Scientist: A loop tryptophan is the landmark of this site on a glyoxalase from Actinomycetes, and the binder is a nanobody.

The target sequence is MEISHLQKLTIPVADQDKAKAFYVDTLGFEVRNDTPLPMGNNARWIEVAPAGGQASFVLCNWMPDAPHVVNVMLQTKNTDADVESLRQAGLTVDDPMQTPWGKQATFSDPDGNTFVLTDGAS

The starting nanobody is QVQLVESGGGLVQAGGSLRLSCAASGFLSGALQIAWYRQAPGKEREWVAAINVETNEIKYADSVKGRFTISRDNAKNTVYLQMNSLKPEDTAVYYCYVLLGRMYWGQGTQVTVSA

In silico complex, binder last:
Amino acid sequence: MEISHLQKLTIPVADQDKAKAFYVDTLGFEVRNDTPLPMGNNARWIEVAPAGGQASFVLCNWMPDAPHVVNVMLQTKNTDADVESLRQAGLTVDDPMQTPWGKQATFSDPDGNTFVLTDGAS
Amino acid sequence: QVQLVESGGGLVQAGGSLRLSCAASGFLSGALQIAWYRQAPGKEREWVAAINVETNEIKYADSVKGRFTISRDNAKNTVYLQMNSLKPEDTAVYYCYVLLGRMYWGQGTQVTVSA
Repeated sequence: MEISHLQKLTIPVADQDKAKAFYVDTLGFEVRNDTPLPMGNNARWIEVAPAGGQASFVLCNWMPDAPHVVNVMLQTKNTDADVESLRQAGLTVDDPMQTPWGKQATFSDPDGNTFVLTDGAS
Repeated sequence: QVQLVESGGGLVQAGGSLRLSCAASGFLSGALQIAWYRQAPGKEREWVAAINVETNEIKYADSVKGRFTISRDNAKNTVYLQMNSLKPEDTAVYYCYVLLGRMYWGQGTQVTVSA
């Protein structure tokens, strides 16, 4: 097997503009691509990613029956600080919990896709 | 939604043993972590035993190493905590915890260890 890295993860979203705003304005991700697709419904190829991250997220509105992604693990430098930022942006976020693998918290995007923040050593 | 129900708590003399069970309803497939936490009066809830489900790595708090064992039975959708050589400082409410898209908690089961 010669797989070298995760290239892209598709995230099913209903409204691509709303999703883009969440990932960029709330999570602080960069836009890697935003180009029209010839599929109708004004679909666009939208890729976002953390700065310096190799893998990107494709915010996809052309899979209306796809199950949500769950448990996407995001490394952060400070889970407590990130939870405060999410709460200030209006998200409902439970208190972080200390685990053997770092302090962790969970959140959902507007479409119900779920993420885990962790500040433990990778 | 996942629901968690703990059982097996009670009163035990120091040096004794208890086995806690956590029955899960819903699906545990895709869980990232399964753990037991405890909370003594006036203290914060703390982890005592945890499984990283993806790697099968198990960790114990230093205060319980060698005395407690976490395990699970996937066919019964149940998580266990075997507690041996119990000490009065192990007295707490014990909570089952599952990380699966969100943090799920049981209602807790009281463990009281008399001197």

Numbering is sequential along each chain, with no antibody scheme. How do they meet?

Colleague: The complexes are modeled, and every outcome is a prediction drawn from them, not a measurement. Binder Gln33 in CDR1 and Ala50, Asn52, Glu57 and Lys59 in CDR2 surround target Trp101. Framework aromatics cover target Met97 through Pro100, while CDR3 reaches target Asn71 and Met97.

Scientist: With that as the template, what does Asn52→Met + Leu100→Tyr + Met103→Ser do?

Colleague: The candidate ranks lower. Binder Met103 lies against target Met97 and Ala105, whereas the short serine only grazes target Thr106. The other two positions keep similar contacts, so lost hydrophobic packing is the likely cost.

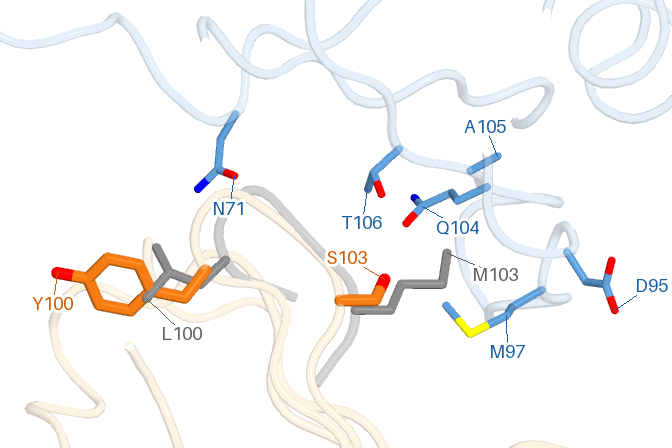
Met103→Ser and Leu100→Tyr near target Met97, Ala105 and Asn71, with old side chains gray, new ones orange and target residues blue. In every panel, a dashed line is a polar contact in that particular model; the text counts only contacts that most of the models share.

Scientist: And Asn52→Leu + Glu57→Trp + Leu100→Arg?

Colleague: It also ranks lower. Both new CDR2 side chains touch target Trp101, but binder Glu57's hydrogen bond to it disappears. A carboxylate can accept a bond from the indole NH, which extra bulk probably cannot replace.

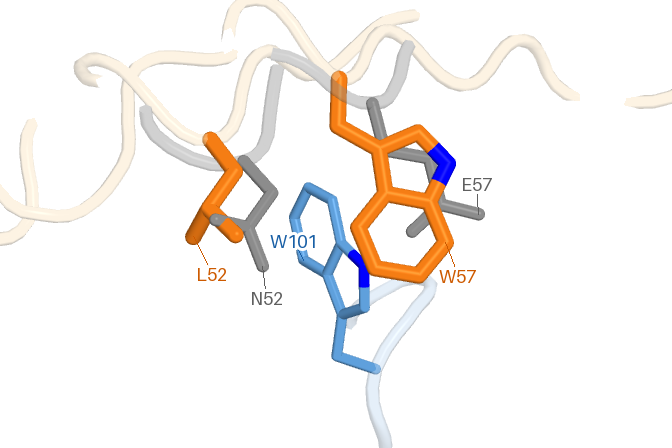
Glu57→Trp and Asn52→Leu beside target Trp101.

Scientist: What about Glu57→Phe + Lys59→Ile?

Colleague: That pair ranks lower. The phenylalanine finds no lasting contact, and the isoleucine keeps target Pro100 but loses Trp101. Despite being more hydrophobic, these residues leave the target's ring less enclosed.

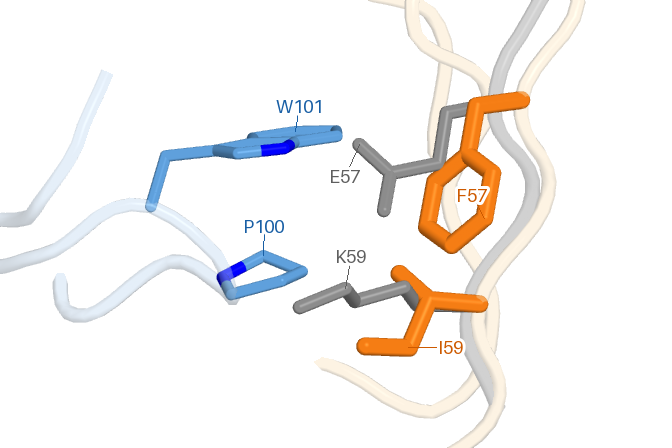
Lys59→Ile and Glu57→Phe near target Pro100 and Trp101.

Scientist: How does Ile51→Val + Asn52→Phe + Lys59→Ile + Met103→His fare?

Colleague: It ranks far lower, with no reliable placement on the target. The mutations alter the partners of both target Trp101 and Met97, but there are no new contacts to interpret.

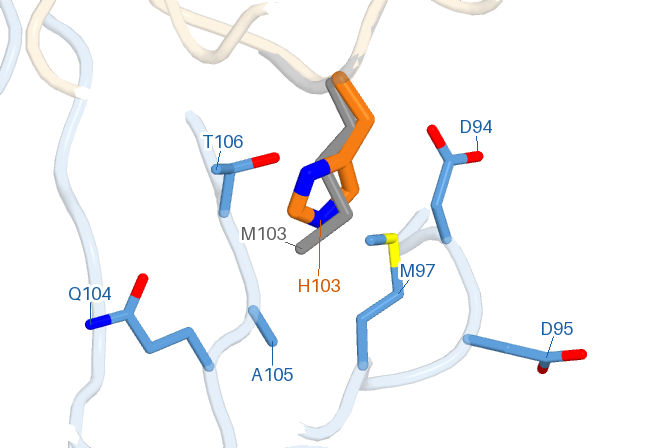
Met103→His near target Met97, Gln104 and Ala105.

Scientist: What comes of Gly30→Asn + Asn52→Arg + Glu54→Gly + Gly101→Met?

Colleague: This candidate ranks higher and becomes the template. Binder Arg52 lies against target Trp101 and hydrogen-bonds to the backbone of target Ser122, while binder Met101 meets target Val70. The longer side chains may outweigh the losses, which include both replaced glycines' backbone bonds to target Asn71. Binder positions 30 and 54 now make no stable contact.

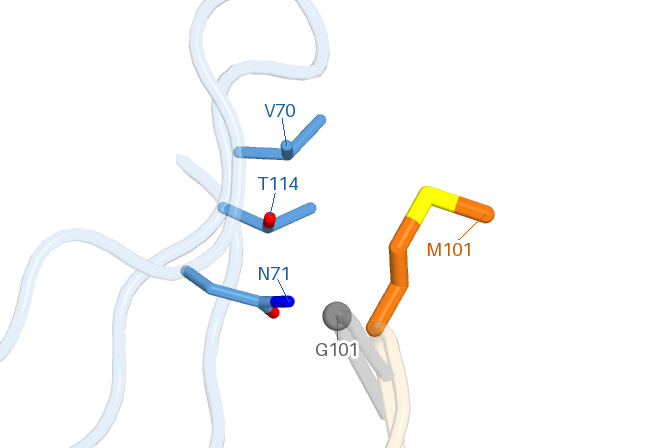
Gly101→Met near target Val70, Asn71 and Thr114.

Scientist: From there, Leu32→Val + Arg52→Tyr + Leu100→Met + Arg102→Ala?

Colleague: It ranks far lower. The tyrosine still touches target Trp101 but lacks the Ser122 bond, and binder Glu57 stops packing against the ring. A new backbone bond to target Asn71 apparently cannot compensate.

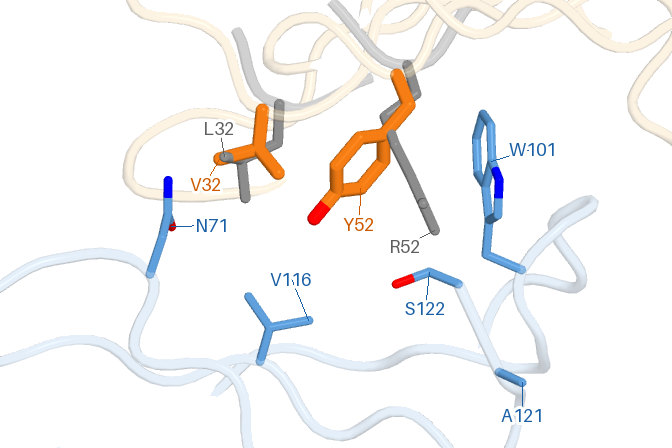
Arg52→Tyr and Leu32→Val with target Trp101, Ser122 and Asn71.

Scientist: And Arg52→His + Arg102→His?

Colleague: Much lower as well. Binder His52 keeps target Trp101, but the bond to target Ser122 and binder Glu57's packing go again. Histidine is shorter and mostly neutral, so reach or charge could matter at either position.

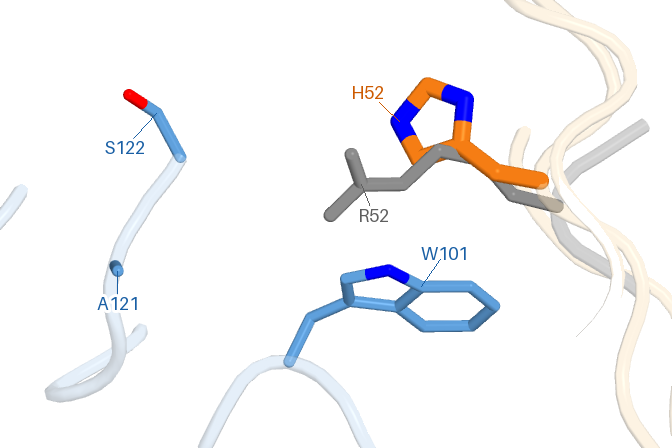
Arg52→His near target Trp101, Ala121 and Ser122.

Scientist: Where does Arg52→Trp + Leu100→His land?

Colleague: It ranks about level, so the template stays. Binder Trp52 trades the target Ser122 bond for contact with target Met73, and binder Met101 gains target Thr114 and a backbone bond to Asn71. These gains plausibly balance the loss.

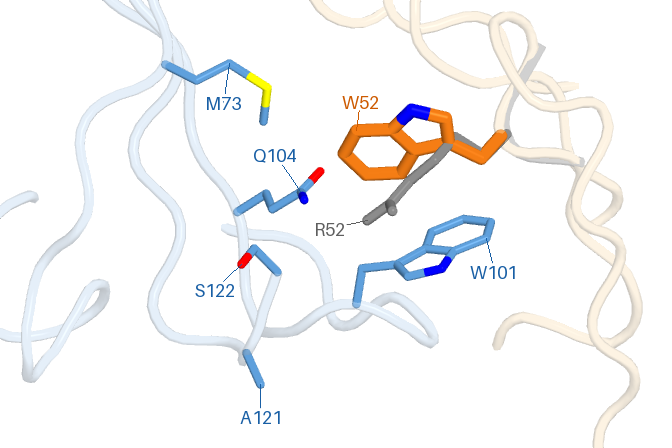
Arg52→Trp among target Met73, Trp101 and Ser122.

Scientist: What about Gln33→Glu + Arg52→Tyr + Glu57→Trp?

Colleague: That candidate ranks far lower. Binder Glu33 preserves the glutamine's contacts, though it adds a charge. The two aromatics give up hydrogen bonds to target Ser122 and Trp101, and binder Trp57 hardly reaches the ring, which suggests trouble in CDR2.

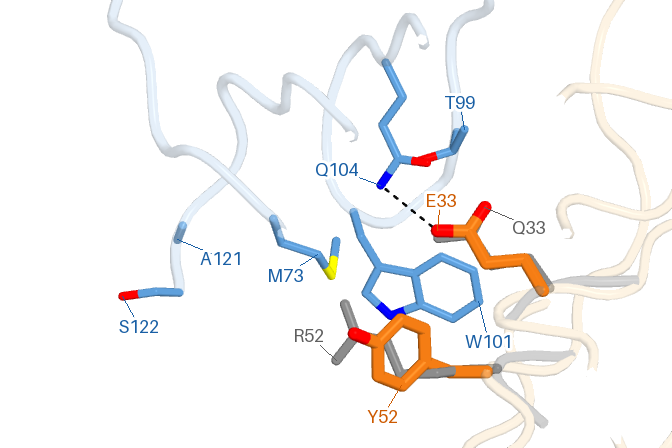
Gln33→Glu and Arg52→Tyr near target Trp101, Gln104 and Ser122.

Scientist: And Gln33→Trp + Met103→Phe?

Colleague: The pair ranks higher and is carried forward. Binder Trp33 retains target Trp101 and the hydrogen bond to Gln104 while adding Thr99. Binder Phe103 covers the same residues as the methionine, and binder Tyr97 replaces framework Trp105 against target Met97. Broader, stiffer side chains may fit this surface more closely, though neither mutation is tested alone.

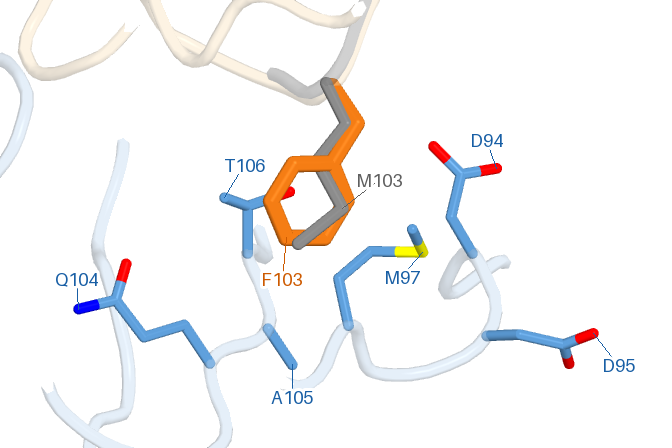
Met103→Phe beside target Met97, Gln104 and Ala105.

Scientist: How about Ile51→Lys + Tyr97→Phe + Met101→Glu?

Colleague: It ranks much lower. Binder Glu101 makes a backbone bond to target Thr114 but loses the methionine's packing there and on Val70, where a carboxylate probably fits poorly. Binder Phe97 loses target Met97, and Lys51 may disturb the nanobody's own core.

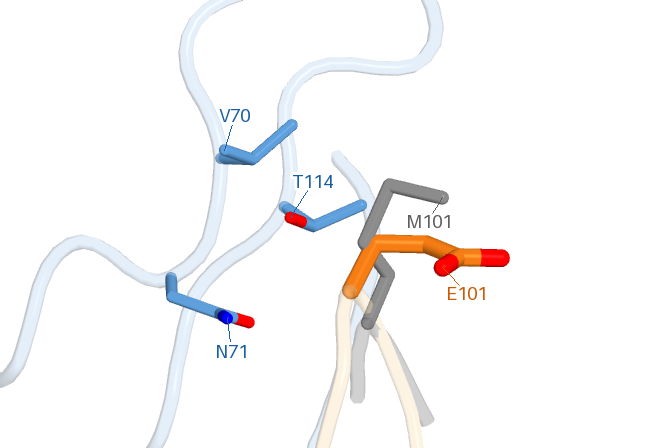
Met101→Glu near target Val70, Asn71 and Thr114.

Scientist: What does Leu100→Asn + Phe103→Met give?

Colleague: A far lower rank, and no trustworthy complex. In the template, binder Leu100's backbone bonds to target Asn71, and Phe103 covers target Met97. Losing the ring may matter, but methionine serves in earlier templates, so the size of the drop is unexplained.

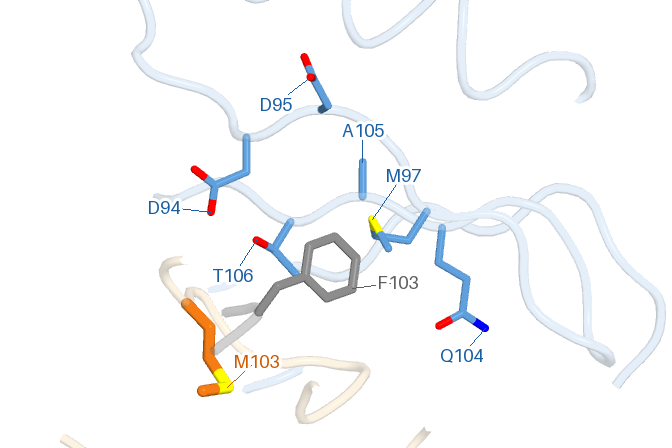
Phe103→Met laid onto the earlier design's pose, near target Met97 and Gln104.

Scientist: And Leu32→Glu + Arg52→Ile + Glu57→Leu + Arg102→Lys?

Colleague: This ranks far lower. The hydrogen bonds to target Ser122 and Trp101 vanish, and binder Glu32 only brushes target Asn71. The template's Arg102 forms a salt bridge with target Asp94 that lysine fails to reproduce, so charge alone seems insufficient there.

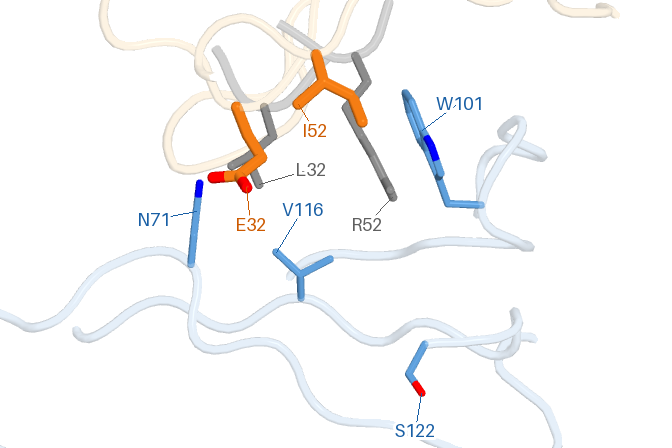
Leu32→Glu and Arg52→Ile with target Asn71, Trp101 and Ser122.

Scientist: What happens with Ala50→Lys + Leu100→Tyr + Arg102→Gln?

Colleague: It ranks much lower and cannot be placed with confidence. Binder Ala50 nestles against target Pro100 and Trp101, where lysine probably lacks room. Glutamine also removes the charge that pairs with target Asp94.

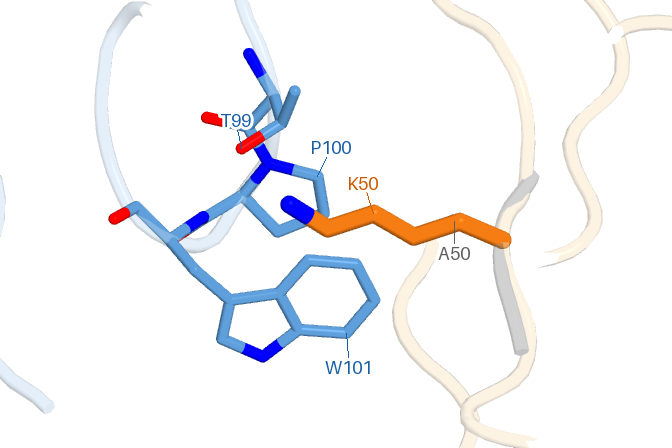
Ala50→Lys laid onto the earlier design's pose, near target Pro100 and Trp101.

Scientist: How does Trp33→Gln + Arg52→Asn compare?

Colleague: Restoring these starting residues ranks far lower. Both still touch target Trp101, but the packing on target Thr99 and the bond to Ser122 go, and binder Tyr97 leaves target Met97. This comparison cannot divide the cost between them.

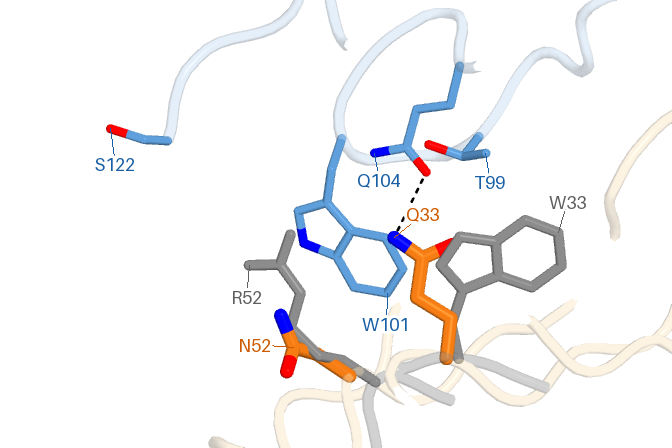
Trp33→Gln and Arg52→Asn near target Thr99, Trp101 and Ser122.

Scientist: And Ala50→Arg + Lys59→Ile?

Colleague: Far lower, with no dependable binding arrangement. Both original residues touch target Pro100. A long, charged replacement for binder Ala50 again suggests crowding, although the isoleucine also appears in other lower-ranking candidates.

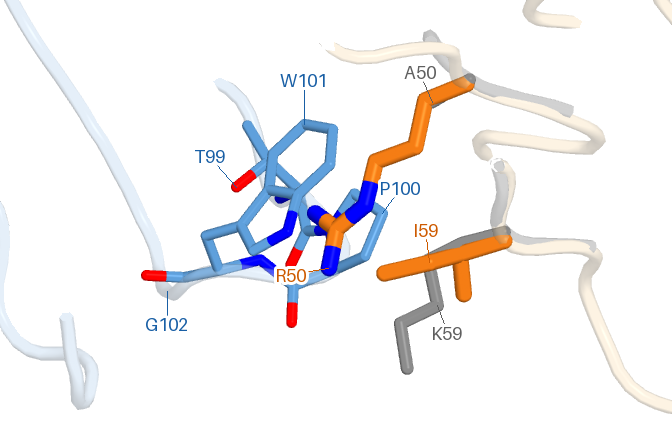
Ala50→Arg and Lys59→Ile laid onto the earlier design's pose, near target Pro100 and Trp101.

Scientist: What about Trp33→Gln + Tyr97→Leu + Leu100→Asn?

Colleague: It ranks higher, giving a new template. Binder Asn100 hydrogen-bonds to target Asn71 through its side chain, and binder Met101 adds a backbone bond there. Binder Leu97 only skims target Met97, but framework Trp105 returns to it, and binder Glu57 again rests on target Trp101. Binder Arg52 loses its bond to target Ser122, so neither that bond nor binder Trp33 is essential. The earlier double reversal may therefore owe more to losing the arginine itself.

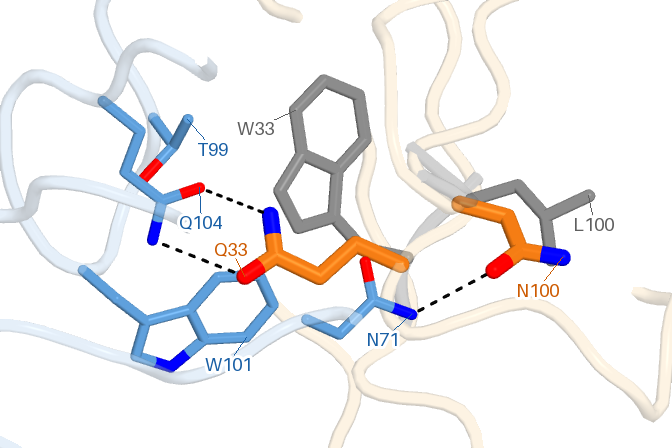
Trp33→Gln and Leu100→Asn with target Asn71, Trp101 and Gln104.

Scientist: Then Leu32→Tyr + Ala50→Pro + Leu97→Arg?

Colleague: That ranks far lower. The mutated positions keep similar contacts, but binder Asn100 and Met101 exchange their bonds to target Asn71 for one from Asn100's backbone, and binder Phe103 leaves target Met97. The harm looks indirect, perhaps from proline straining the backbone or arginine shifting CDR3.

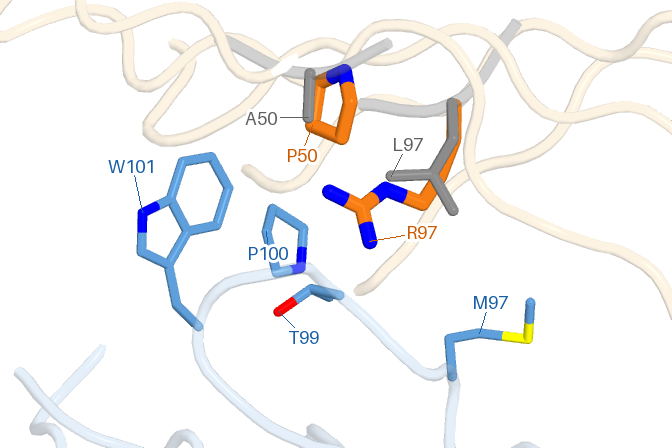
Ala50→Pro and Leu97→Arg near target Met97, Pro100 and Trp101.

Scientist: And Lys59→Val + Met101→Gln + Phe103→Tyr?

Colleague: The candidate ranks lower. Valine and glutamine preserve their predecessors' contacts, and binder Tyr103 even gains a hydrogen bond to target Gln104. The contacts do not explain this, though burying more polar groups may carry a cost.

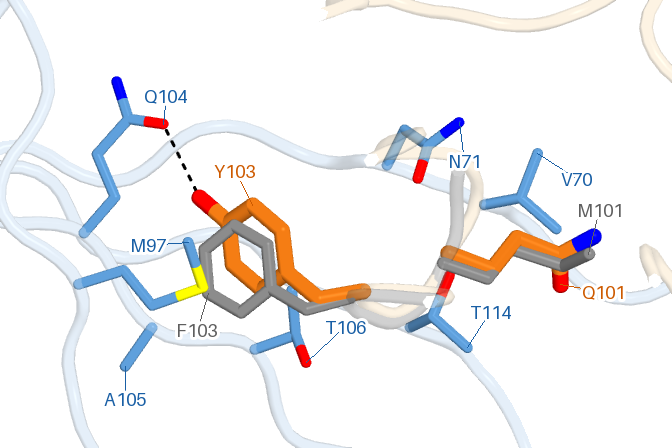
Phe103→Tyr and Met101→Gln near target Val70, Met97 and Gln104.

Scientist: Which design is best overall?

Colleague: The current template, which ranks far higher than the start and has a confidently predicted interface. It carries Gly30→Asn + Asn52→Arg + Glu54→Gly + Tyr97→Leu + Leu100→Asn + Gly101→Met + Met103→Phe.

Its sequence is QVQLVESGGGLVQAGGSLRLSCAASGFLSNALQIAWYRQAPGKEREWVAAIRVGTNEIKYADSVKGRFTISRDNAKNTVYLQMNSLKPEDTAVYYCLVLNMRFYWGQGTQVTVSA

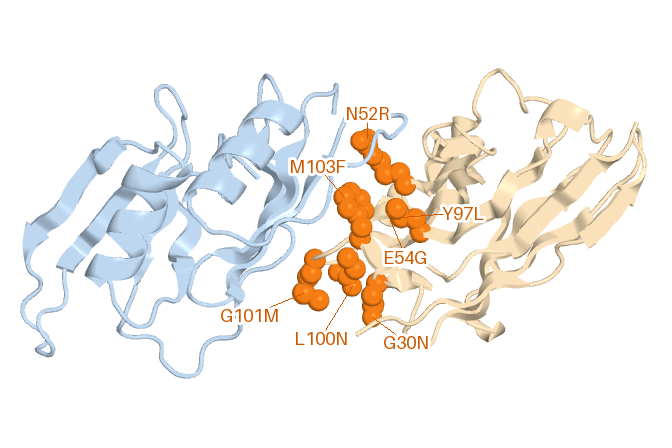
The whole final complex, with the target pale blue, the binder pale orange and side chains that differ from the start as orange spheres.

Scientist: So what does this target want from a binder?

Colleague: The mutations come in groups, so individual preferences are inferences. The predictions favor enclosing target Trp101 with a small binder Ala50, a large Arg52, a hydrogen-bond-accepting Glu57 and a long Lys59, while binder position 33 bonds to target Gln104. Framework Tyr37, Trp47 and Trp105 cover the adjoining loop.

In CDR3, they favor an amide at 100 for target Asn71, methionine at 101 for target Val70 and Thr114, arginine at 102 for target Asp94, and a nonpolar ring at 103 for target Met97. They disfavor long, charged residues at binder position 50, shorter replacements for Arg52, hydrophobic replacements for Glu57, and more polar side chains at 101 and 103.